Biochemist: The target is 8-oxo-dGTP diphosphatase from Desulfovibrionaceae: MVDASGALLVVAGVVWRDGRFLGVERPAGKAHAGWWEFPGGKVEPGESLAAALVRELEEELSFTATRLAFWREKRFDYPQGPVLLHFFHVTDFTGEVIPREGQRFAWFTPGQADASIFLPANADIVPALCWPL

The starting minibinder is: MSAEELRGLSPAELLNAVLDEAFLAARESGERIEIDISSEAGFFRSLAPLYRIAADPGVPLPESVRTQVARLYRVYLERRRR

Predicted structure:
């Protein structure tokens, strides 16, 4: 899906557990292997932003988000085109985090997380996180 | 989508009935909407700030968005009576 300006619509989840947020490491053999990111993906045709995030979390990490709040949007200009990222807080979920591609994941403490290990598109997101919301 | 069609949807399907424009307008007004999709009753209850925003003529929303929120509100009122 693209918006009226031609930007690709993307969703990302800041998933919280016990005051810490979830990061997922890009696996070996992929572009930017070893970098950390927030889970998410592209919005499909006919899909709301929130529905896209719920689907992406189930597909990538095997859990079901049950409480979501929109947080902010952020434009990022990649060489292949602009992306409009929509960040949600996910404050409750059911199931366990089980990465479908075997990727590593970790729970980070806001205010202590090393933003430099996260993808450049997320570099300003990590230091903006605080708990409670 | 009509109120009748909304009544037949699961919480996951109802997420697609909630218009992104309404959530963005809520954030612009300073409302934080936390959606609960753990149950149908919880879903409709969690939209309370959206019902208030759609009823406020001072919030810039397209008429189609106001209409859809009104339909969601009617389903909410029905579920409260059960």
């Amino acid at each position: 899906m693209v918006d009226a300006s031609g930007a690709l619509l993307v969703v990302a989840g800041v998933v919280w557990r016990d005051g810490r947020f979830l990061g997922v490491e890009r696996p070996a053999g992929k572009a930017h292997a070893g970098w950390w990111e927030f889970p998410g993906g592209k919005v499909e045709p006919g899909e709301s932003l929130a529905a896209a995030l719920v689907r992406e979390l189930e597909e990538e990490l095997s859990f079901t988000a049950t409480r979501l709040a929109f947080w902010r949007e952020k434009r990022f200009d990649y060489p292949q085109g602009p992306v409009l990222l929509h960040f949600f807080h996910v404050t409750d979920f059911t199931g366990e985090v089980i990465p479908r591609e075997g990727q590593r994941f970790a729970w980070f403490t806001p205010g202590q997380a090393d933003a430099s290990i996260f993808l450049p598109a997320n570099a300003d997101i990590v230091p903006a996180l605080c708990w409670p919301l | 989508m009509s109120a009748e069609e909304l009544r037949g949807l699961s919480p996951a399907e109802l997420l697609n009935a909630v218009l992104d424009e309404a959530f963005l307008a809520a954030r612009e007004s300073g409302e934080r909407i936390e959606i609960d999709i753990s149950s149908e009753a919880g879903f409709f209850r969690s939209l309370a700030p959206l019902y208030r925003i759609a009823a406020d003529p001072g919030v810039p929303l397209p008429e189609s968005v106001r209409t859809q929120v009104a339909r969601l509100y009617r389903v909410y009122l029905e579920r409260r009576r059960r």

Structural biologist: All structures and binding outcomes here are computer predictions, not measurements.

Biochemist: What happens when binder Leu15 goes to Glu, Leu24 to Phe, Arg27 to Tyr and Asp36 to Leu?

Structural biologist: The mutant ranks far worse than the start. Originally, Leu15 touches target Ser48, Ala50 and Ala51, Arg27 lies against target Phe70, and Asp36 forms a salt bridge with target Arg67, which leucine cannot do. No reliable pose emerges, so the cause stays open.

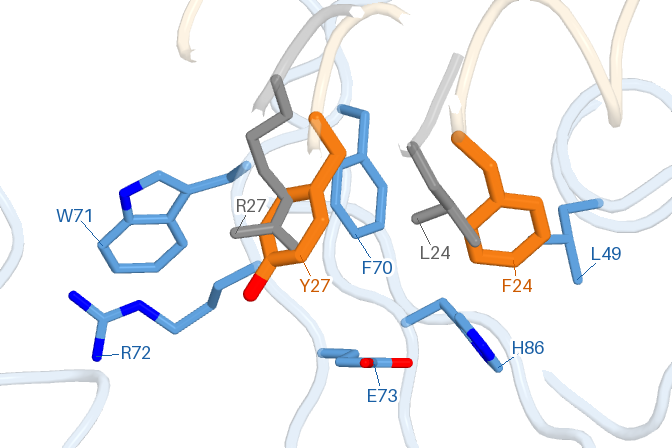
Binder Arg27 to Tyr and Leu24 to Phe near target Phe70 and Glu73, with old side chains gray, new ones orange and target residues blue. Here and below, any dashes link polar atoms that lie close in one sampled model; the text counts only contacts that most of the models share.

Biochemist: And Leu15 to Met with Asp20 to Ala?

Structural biologist: The calculation disfavors them. Met15 reaches target Ala50, Leu68 and Phe88, but Ala20, on the same helix, gives up aspartate's hydrogen bond to the backbone of target Leu49. Binder Arg27 and Glu34 also lose packing.

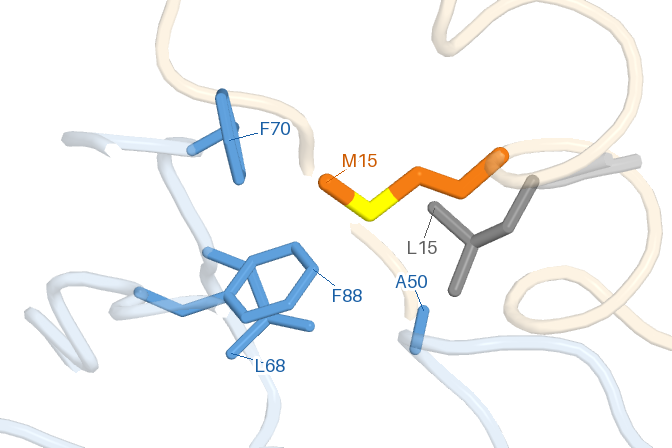
Binder Leu15 to Met near target Ala50, Leu68 and Phe88, with the old binder overlaid on the new pose.

Biochemist: What about Glu21 to Ser and Phe23 to Tyr?

Structural biologist: That ranks far better and becomes the incumbent, the design we build on. Neither old residue has a steady contact, nor does Ser21. Tyr23, however, nestles against target Leu49, Phe70 and His86 and hydrogen-bonds to target Glu73. Its hydroxyl plausibly anchors the ring, though the mutations are not separated. Binder Asn16, Leu19 and Ala26 gain packing, while Leu15 disengages.

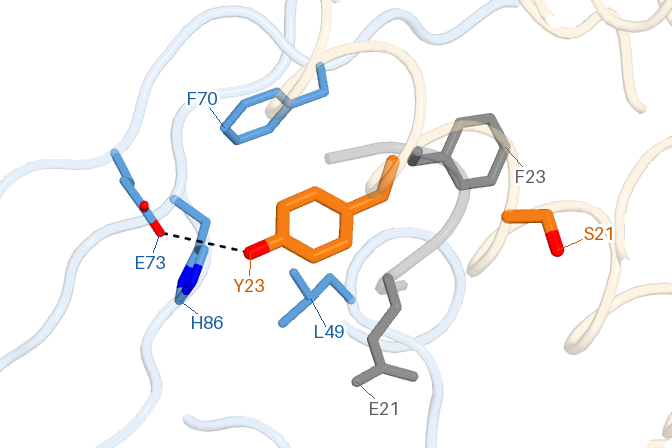
Binder Phe23 to Tyr and Glu21 to Ser, with target Leu49, Phe70, Glu73 and His86.

Biochemist: Ala12 to Glu and Ile37 to Leu?

Structural biologist: The ranking hardly moves, so the incumbent stays. Position 12 remains off the interface. In the binder's loop, Leu37 reproduces isoleucine's backbone hydrogen bond with target Thr66 and its packing against target Thr66 and Leu68.

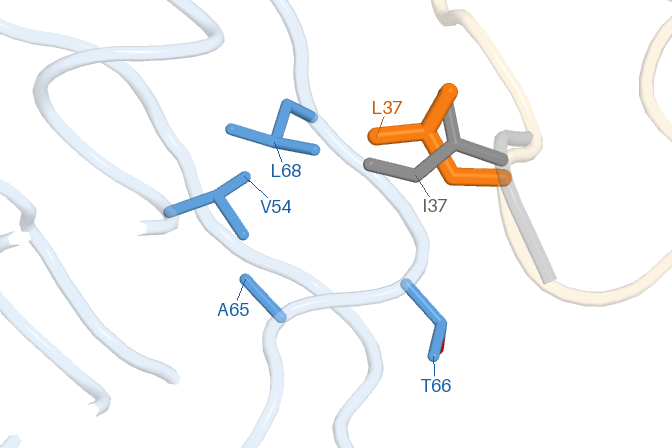
Binder Ile37 to Leu beside target Thr66 and Leu68.

Biochemist: How about Asn16 to Ile, Leu19 to Met, Asp20 to Gln and Glu34 to Tyr?

Structural biologist: They are strongly disfavored, with no dependable placement. Isoleucine cannot replace Asn16's hydrogen bond to target Ser48, and tyrosine lacks the charge that pairs Glu34 with target Arg67. Either could matter, as could disturbing positions 19 and 20, which touch target Ala50 and Ser48.

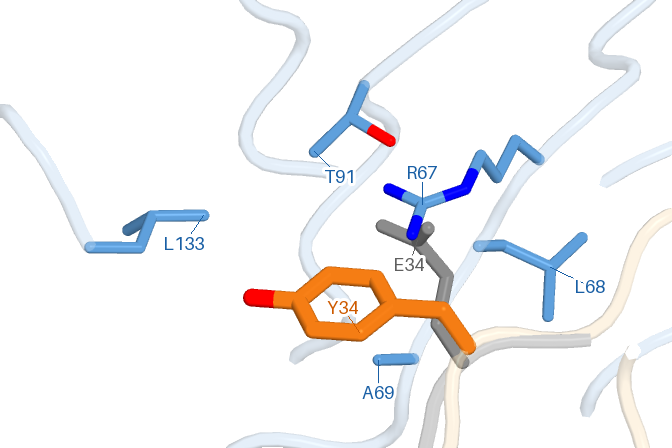
Binder Glu34 to Tyr near target Arg67 and Thr91.

Biochemist: Glu34 to Gln with Ser38 to Thr?

Structural biologist: This pair ranks far worse. Thr38 still touches target Thr66, and Gln34 still hydrogen-bonds to target Thr91, but the salt bridge to target Arg67 and packing against target Ala69 disappear. Since glutamine is nearly glutamate's shape, the missing charge is my suspect.

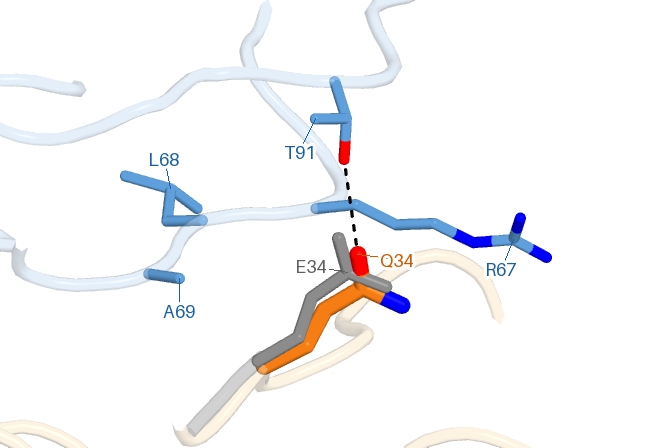
Binder Glu34 to Gln near target Arg67, Ala69 and Thr91.

Biochemist: What of Asn16 to Arg, Ala26 to Lys, Ile35 to Leu and Ile37 to Pro?

Structural biologist: The calculation heavily disfavors them and cannot settle on a pose. Binder Ile35 and Ile37 normally pair backbone to backbone with Leu68 and Thr66 on a target strand. Proline lacks an amide hydrogen and may disrupt that pairing, while Lys26 might crowd target Phe70.

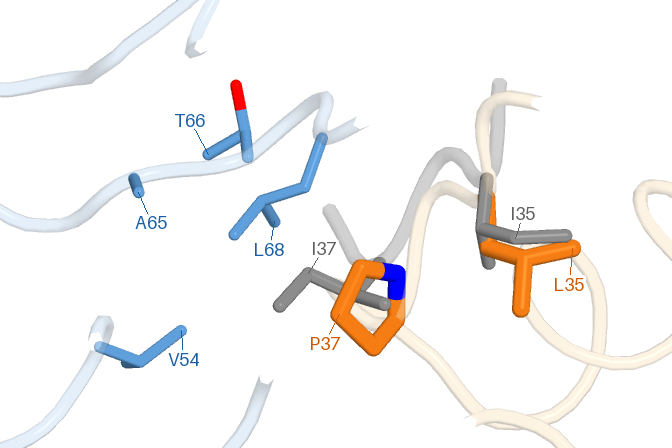
Binder Ile37 to Pro and Ile35 to Leu, overlaid on the earlier pose beside target Thr66 and Leu68.

Biochemist: Asn16 to His and Ile33 to Val?

Structural biologist: That mutant ranks worse. His16 only grazes target Ser48, where asparagine makes a hydrogen bond, and binder Tyr23 loses its bond to target Glu73. Position 33 is marginal either way, so those polar losses seem the likelier cause.

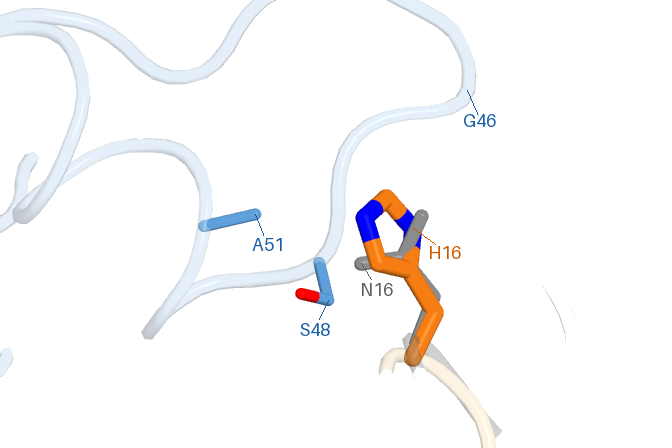
Binder Asn16 to His near target Gly46, Ser48 and Ala51.

Biochemist: And Leu19 to Phe, Glu31 to Ala, Ile35 to Leu and Ile37 to Val?

Structural biologist: They rank much worse. Phe19 extends beyond target Ala50 to Ser48, Leu49 and Phe88, the loop keeps its backbone bonds, and position 31 stays unengaged. Yet binder Ala26 and Arg27 both leave target Phe70. Perhaps the bulky ring gains contact at the expense of the helix farther along.

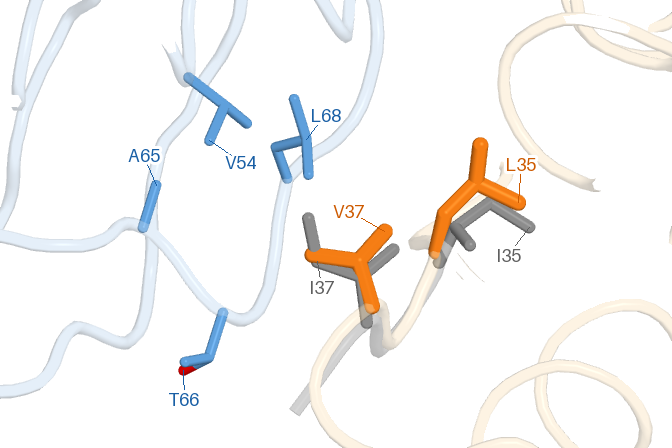
Binder Ile37 to Val and Ile35 to Leu beside target Thr66 and Leu68.

Biochemist: Ala26 to Ile with Arg27 to His?

Structural biologist: Strongly disfavored. Both original residues rest against target Phe70. A branched isoleucine and a shorter histidine may fit that ring poorly, but there is no trustworthy pose to confirm it.

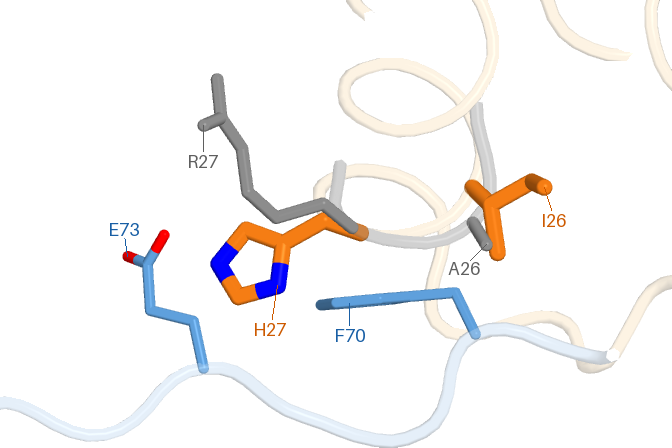
Binder Arg27 to His and Ala26 to Ile near target Phe70 and Glu73.

Biochemist: How do Asp20 to Ser, Ile37 to Leu, Glu40 to Asp and Arg71 to His fare?

Structural biologist: About level with the incumbent, which stays. Ser20 merely brushes target Ser48, suggesting that aspartate's packing there is dispensable in this design. Leu37 again preserves the loop's contacts, and binder positions 40 and 71 have no steady partner.

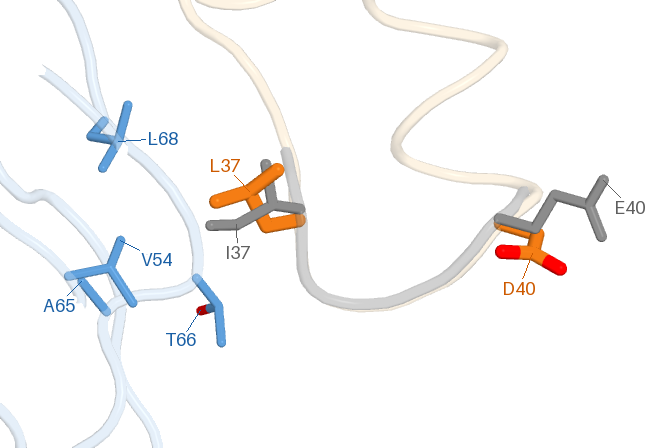
Binder Ile37 to Leu and Glu40 to Asp, with target Thr66 and Leu68.

Biochemist: Tyr23 to Ser, Arg32 to Gln, Ile33 to Phe and Glu34 to Phe?

Structural biologist: The ranking is far worse. Of tyrosine's target partners, Ser23 keeps only Phe70. Gln32 leaves target Leu133, and Phe33 remains peripheral. Phe34 packs broadly, but neither it nor binder Asp36 now forms a salt bridge with target Arg67. The new aromatic surface apparently cannot repay these losses.

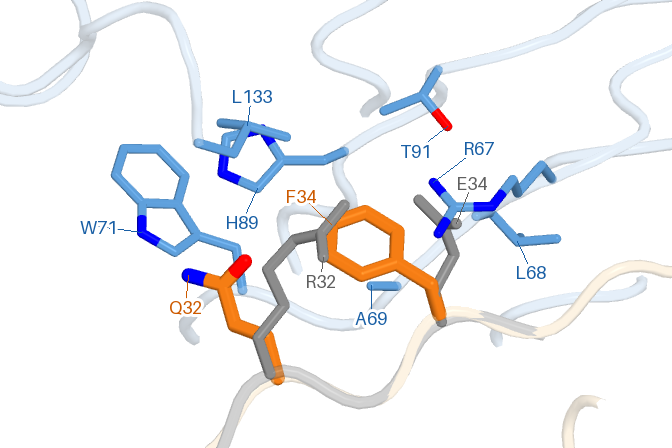
Binder Glu34 to Phe and Arg32 to Gln near target Arg67, Thr91 and Leu133.

Biochemist: What about Arg27 to His and Glu34 to Asp?

Structural biologist: The calculation sharply disfavors them. Asp34 keeps the links to target Arg67 and Thr91, but His27 loses target Phe70 and the pose shifts, costing the helix contacts at positions 16, 19 and 23. Keeping the charge at 34 is evidently not enough here.

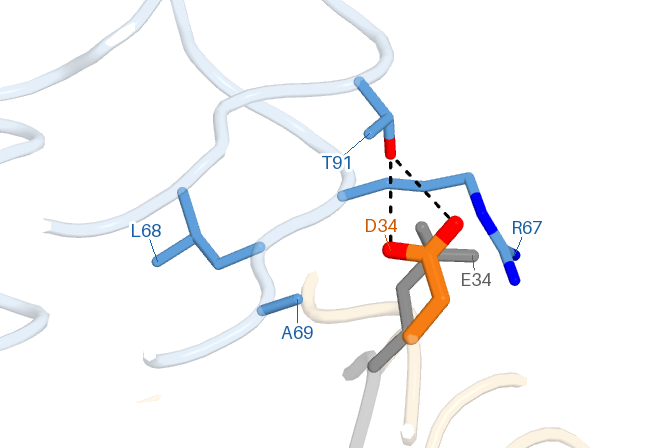
Binder Glu34 to Asp near target Arg67 and Thr91.

Biochemist: Arg27 to Asn with Ser38 to Ala?

Structural biologist: That also ranks far worse. Ala38 touches target Thr66 as serine does, whereas Asn27 and its neighbor Ala26 lose target Phe70, and binder Asn16 loses its hydrogen bond. This suggests arginine's long side chain helps seat the helix.

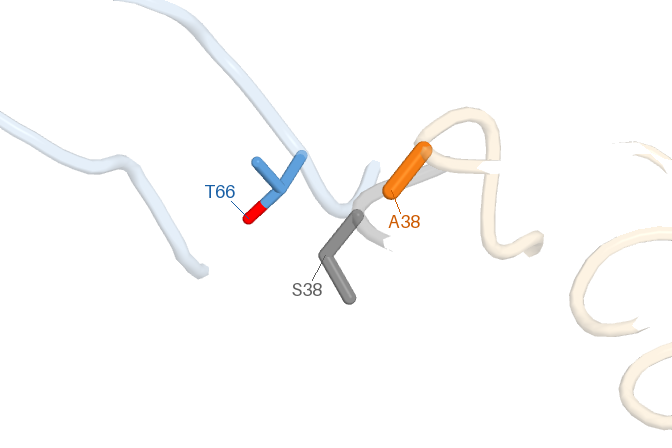
Binder Ser38 to Ala beside target Thr66.

Biochemist: And Arg27 to Leu with Glu34 to Val?

Structural biologist: They are heavily disfavored. Leu27 fails to hold target Phe70, so hydrophobicity alone seems insufficient. Val34 still lies against target Arg67 and Ala69 but cannot make glutamate's salt bridge or hydrogen bond.

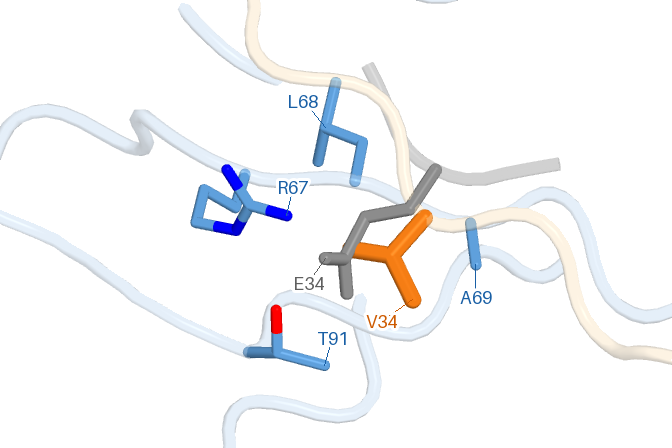
Binder Glu34 to Val near target Arg67, Ala69 and Thr91.

Biochemist: Leu19 to Ser and Ile37 to Val?

Structural biologist: The mutant ranks worse. Ser19 trades packing against target Ala50 for a hydrogen bond to its backbone, and the smaller Val37 keeps target Thr66 but loses Leu68. Reduced nonpolar contact may outweigh the polar gains, which include a salt bridge from binder Arg27 to target Glu73.

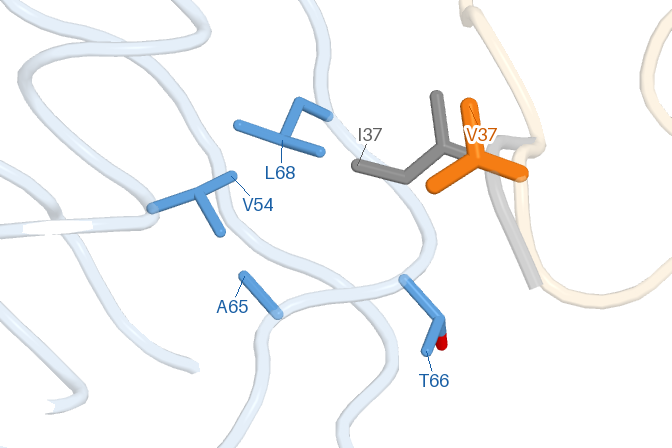
Binder Ile37 to Val beside target Thr66 and Leu68.

Biochemist: How about Leu15 to Arg, Asn16 to Arg, Ile37 to Leu and Tyr76 to Met?

Structural biologist: The calculation favors this mutant, and it becomes the incumbent. Arg16 still lies against target Ser48 but hydrogen-bonds to the backbone of target Gly46 instead, while binder Arg27 gains packing against target Glu73. Leu37 retains isoleucine's contacts, and positions 15 and 76 have no steady ones before or after. Arg16's reach is a plausible explanation, though it is never tested alone and also appears in the disfavored proline mutant.

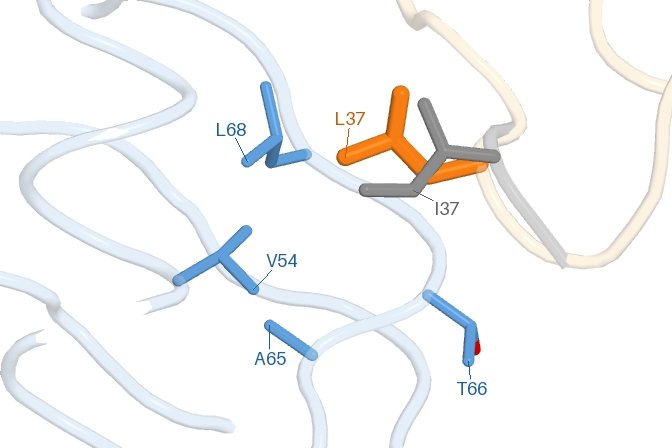
Binder Ile37 to Leu near target Val54, Thr66 and Leu68.

Biochemist: Glu34 to Arg and Asp36 to Ser?

Structural biologist: They rank far worse than the new incumbent. Both acids pair with target Arg67, whereas their replacements only skim the surface. Arg34 also loses the bond to target Thr91 and may be repelled by the target's arginine.

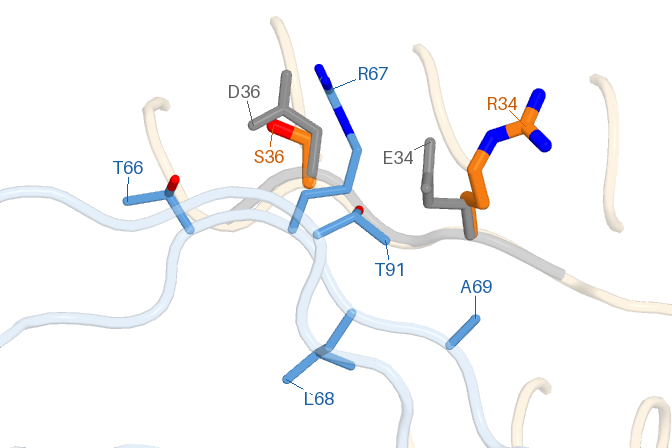
Binder Glu34 to Arg and Asp36 to Ser near target Arg67 and Thr91.

Biochemist: Which design comes out best overall?

Structural biologist: The one carrying Leu15 to Arg, Asn16 to Arg, Glu21 to Ser, Phe23 to Tyr, Ile37 to Leu and Tyr76 to Met. It ranks far better than the start, with a confidently predicted interface. Its sequence is: MSAEELRGLSPAELRRAVLDSAYLAARESGERIEIDLSSEAGFFRSLAPLYRIAADPGVPLPESVRTQVARLYRVMLERRRR

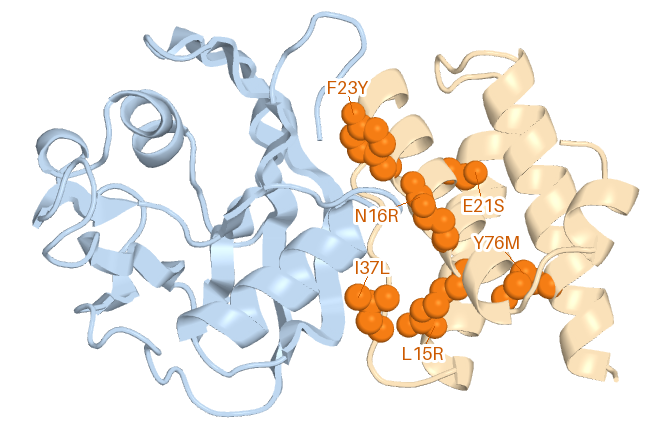
The final complex, with the target pale blue, the binder pale orange and side chains that differ from the start as orange spheres.

Biochemist: So what does this target want from a binder?

Structural biologist: The predictions favor a helix and a loop working together. On the helix, they favor Tyr23, its ring against target Leu49, Phe70 and His86 and its hydroxyl toward target Glu73. A small Ala26 and a long Arg27 cover target Phe70, a medium nonpolar Leu19 meets target Ala50, and a hydrogen-bond donor at 16 reaches the target loop around Gly46 and Ser48.

In the binder's loop, they favor backbone pairing from positions 35 and 37 to target Leu68 and Thr66, with leucine or isoleucine at 37. Acidic Glu34 and Asp36 pair with target Arg67, and Glu34 also bonds to target Thr91.

They disfavor mutants that remove those acids, replace Arg27, shrink Tyr23 or put proline in the paired backbone. Because every mutant combines mutations, these individual preferences are inferences, best supported at positions 27 and 34.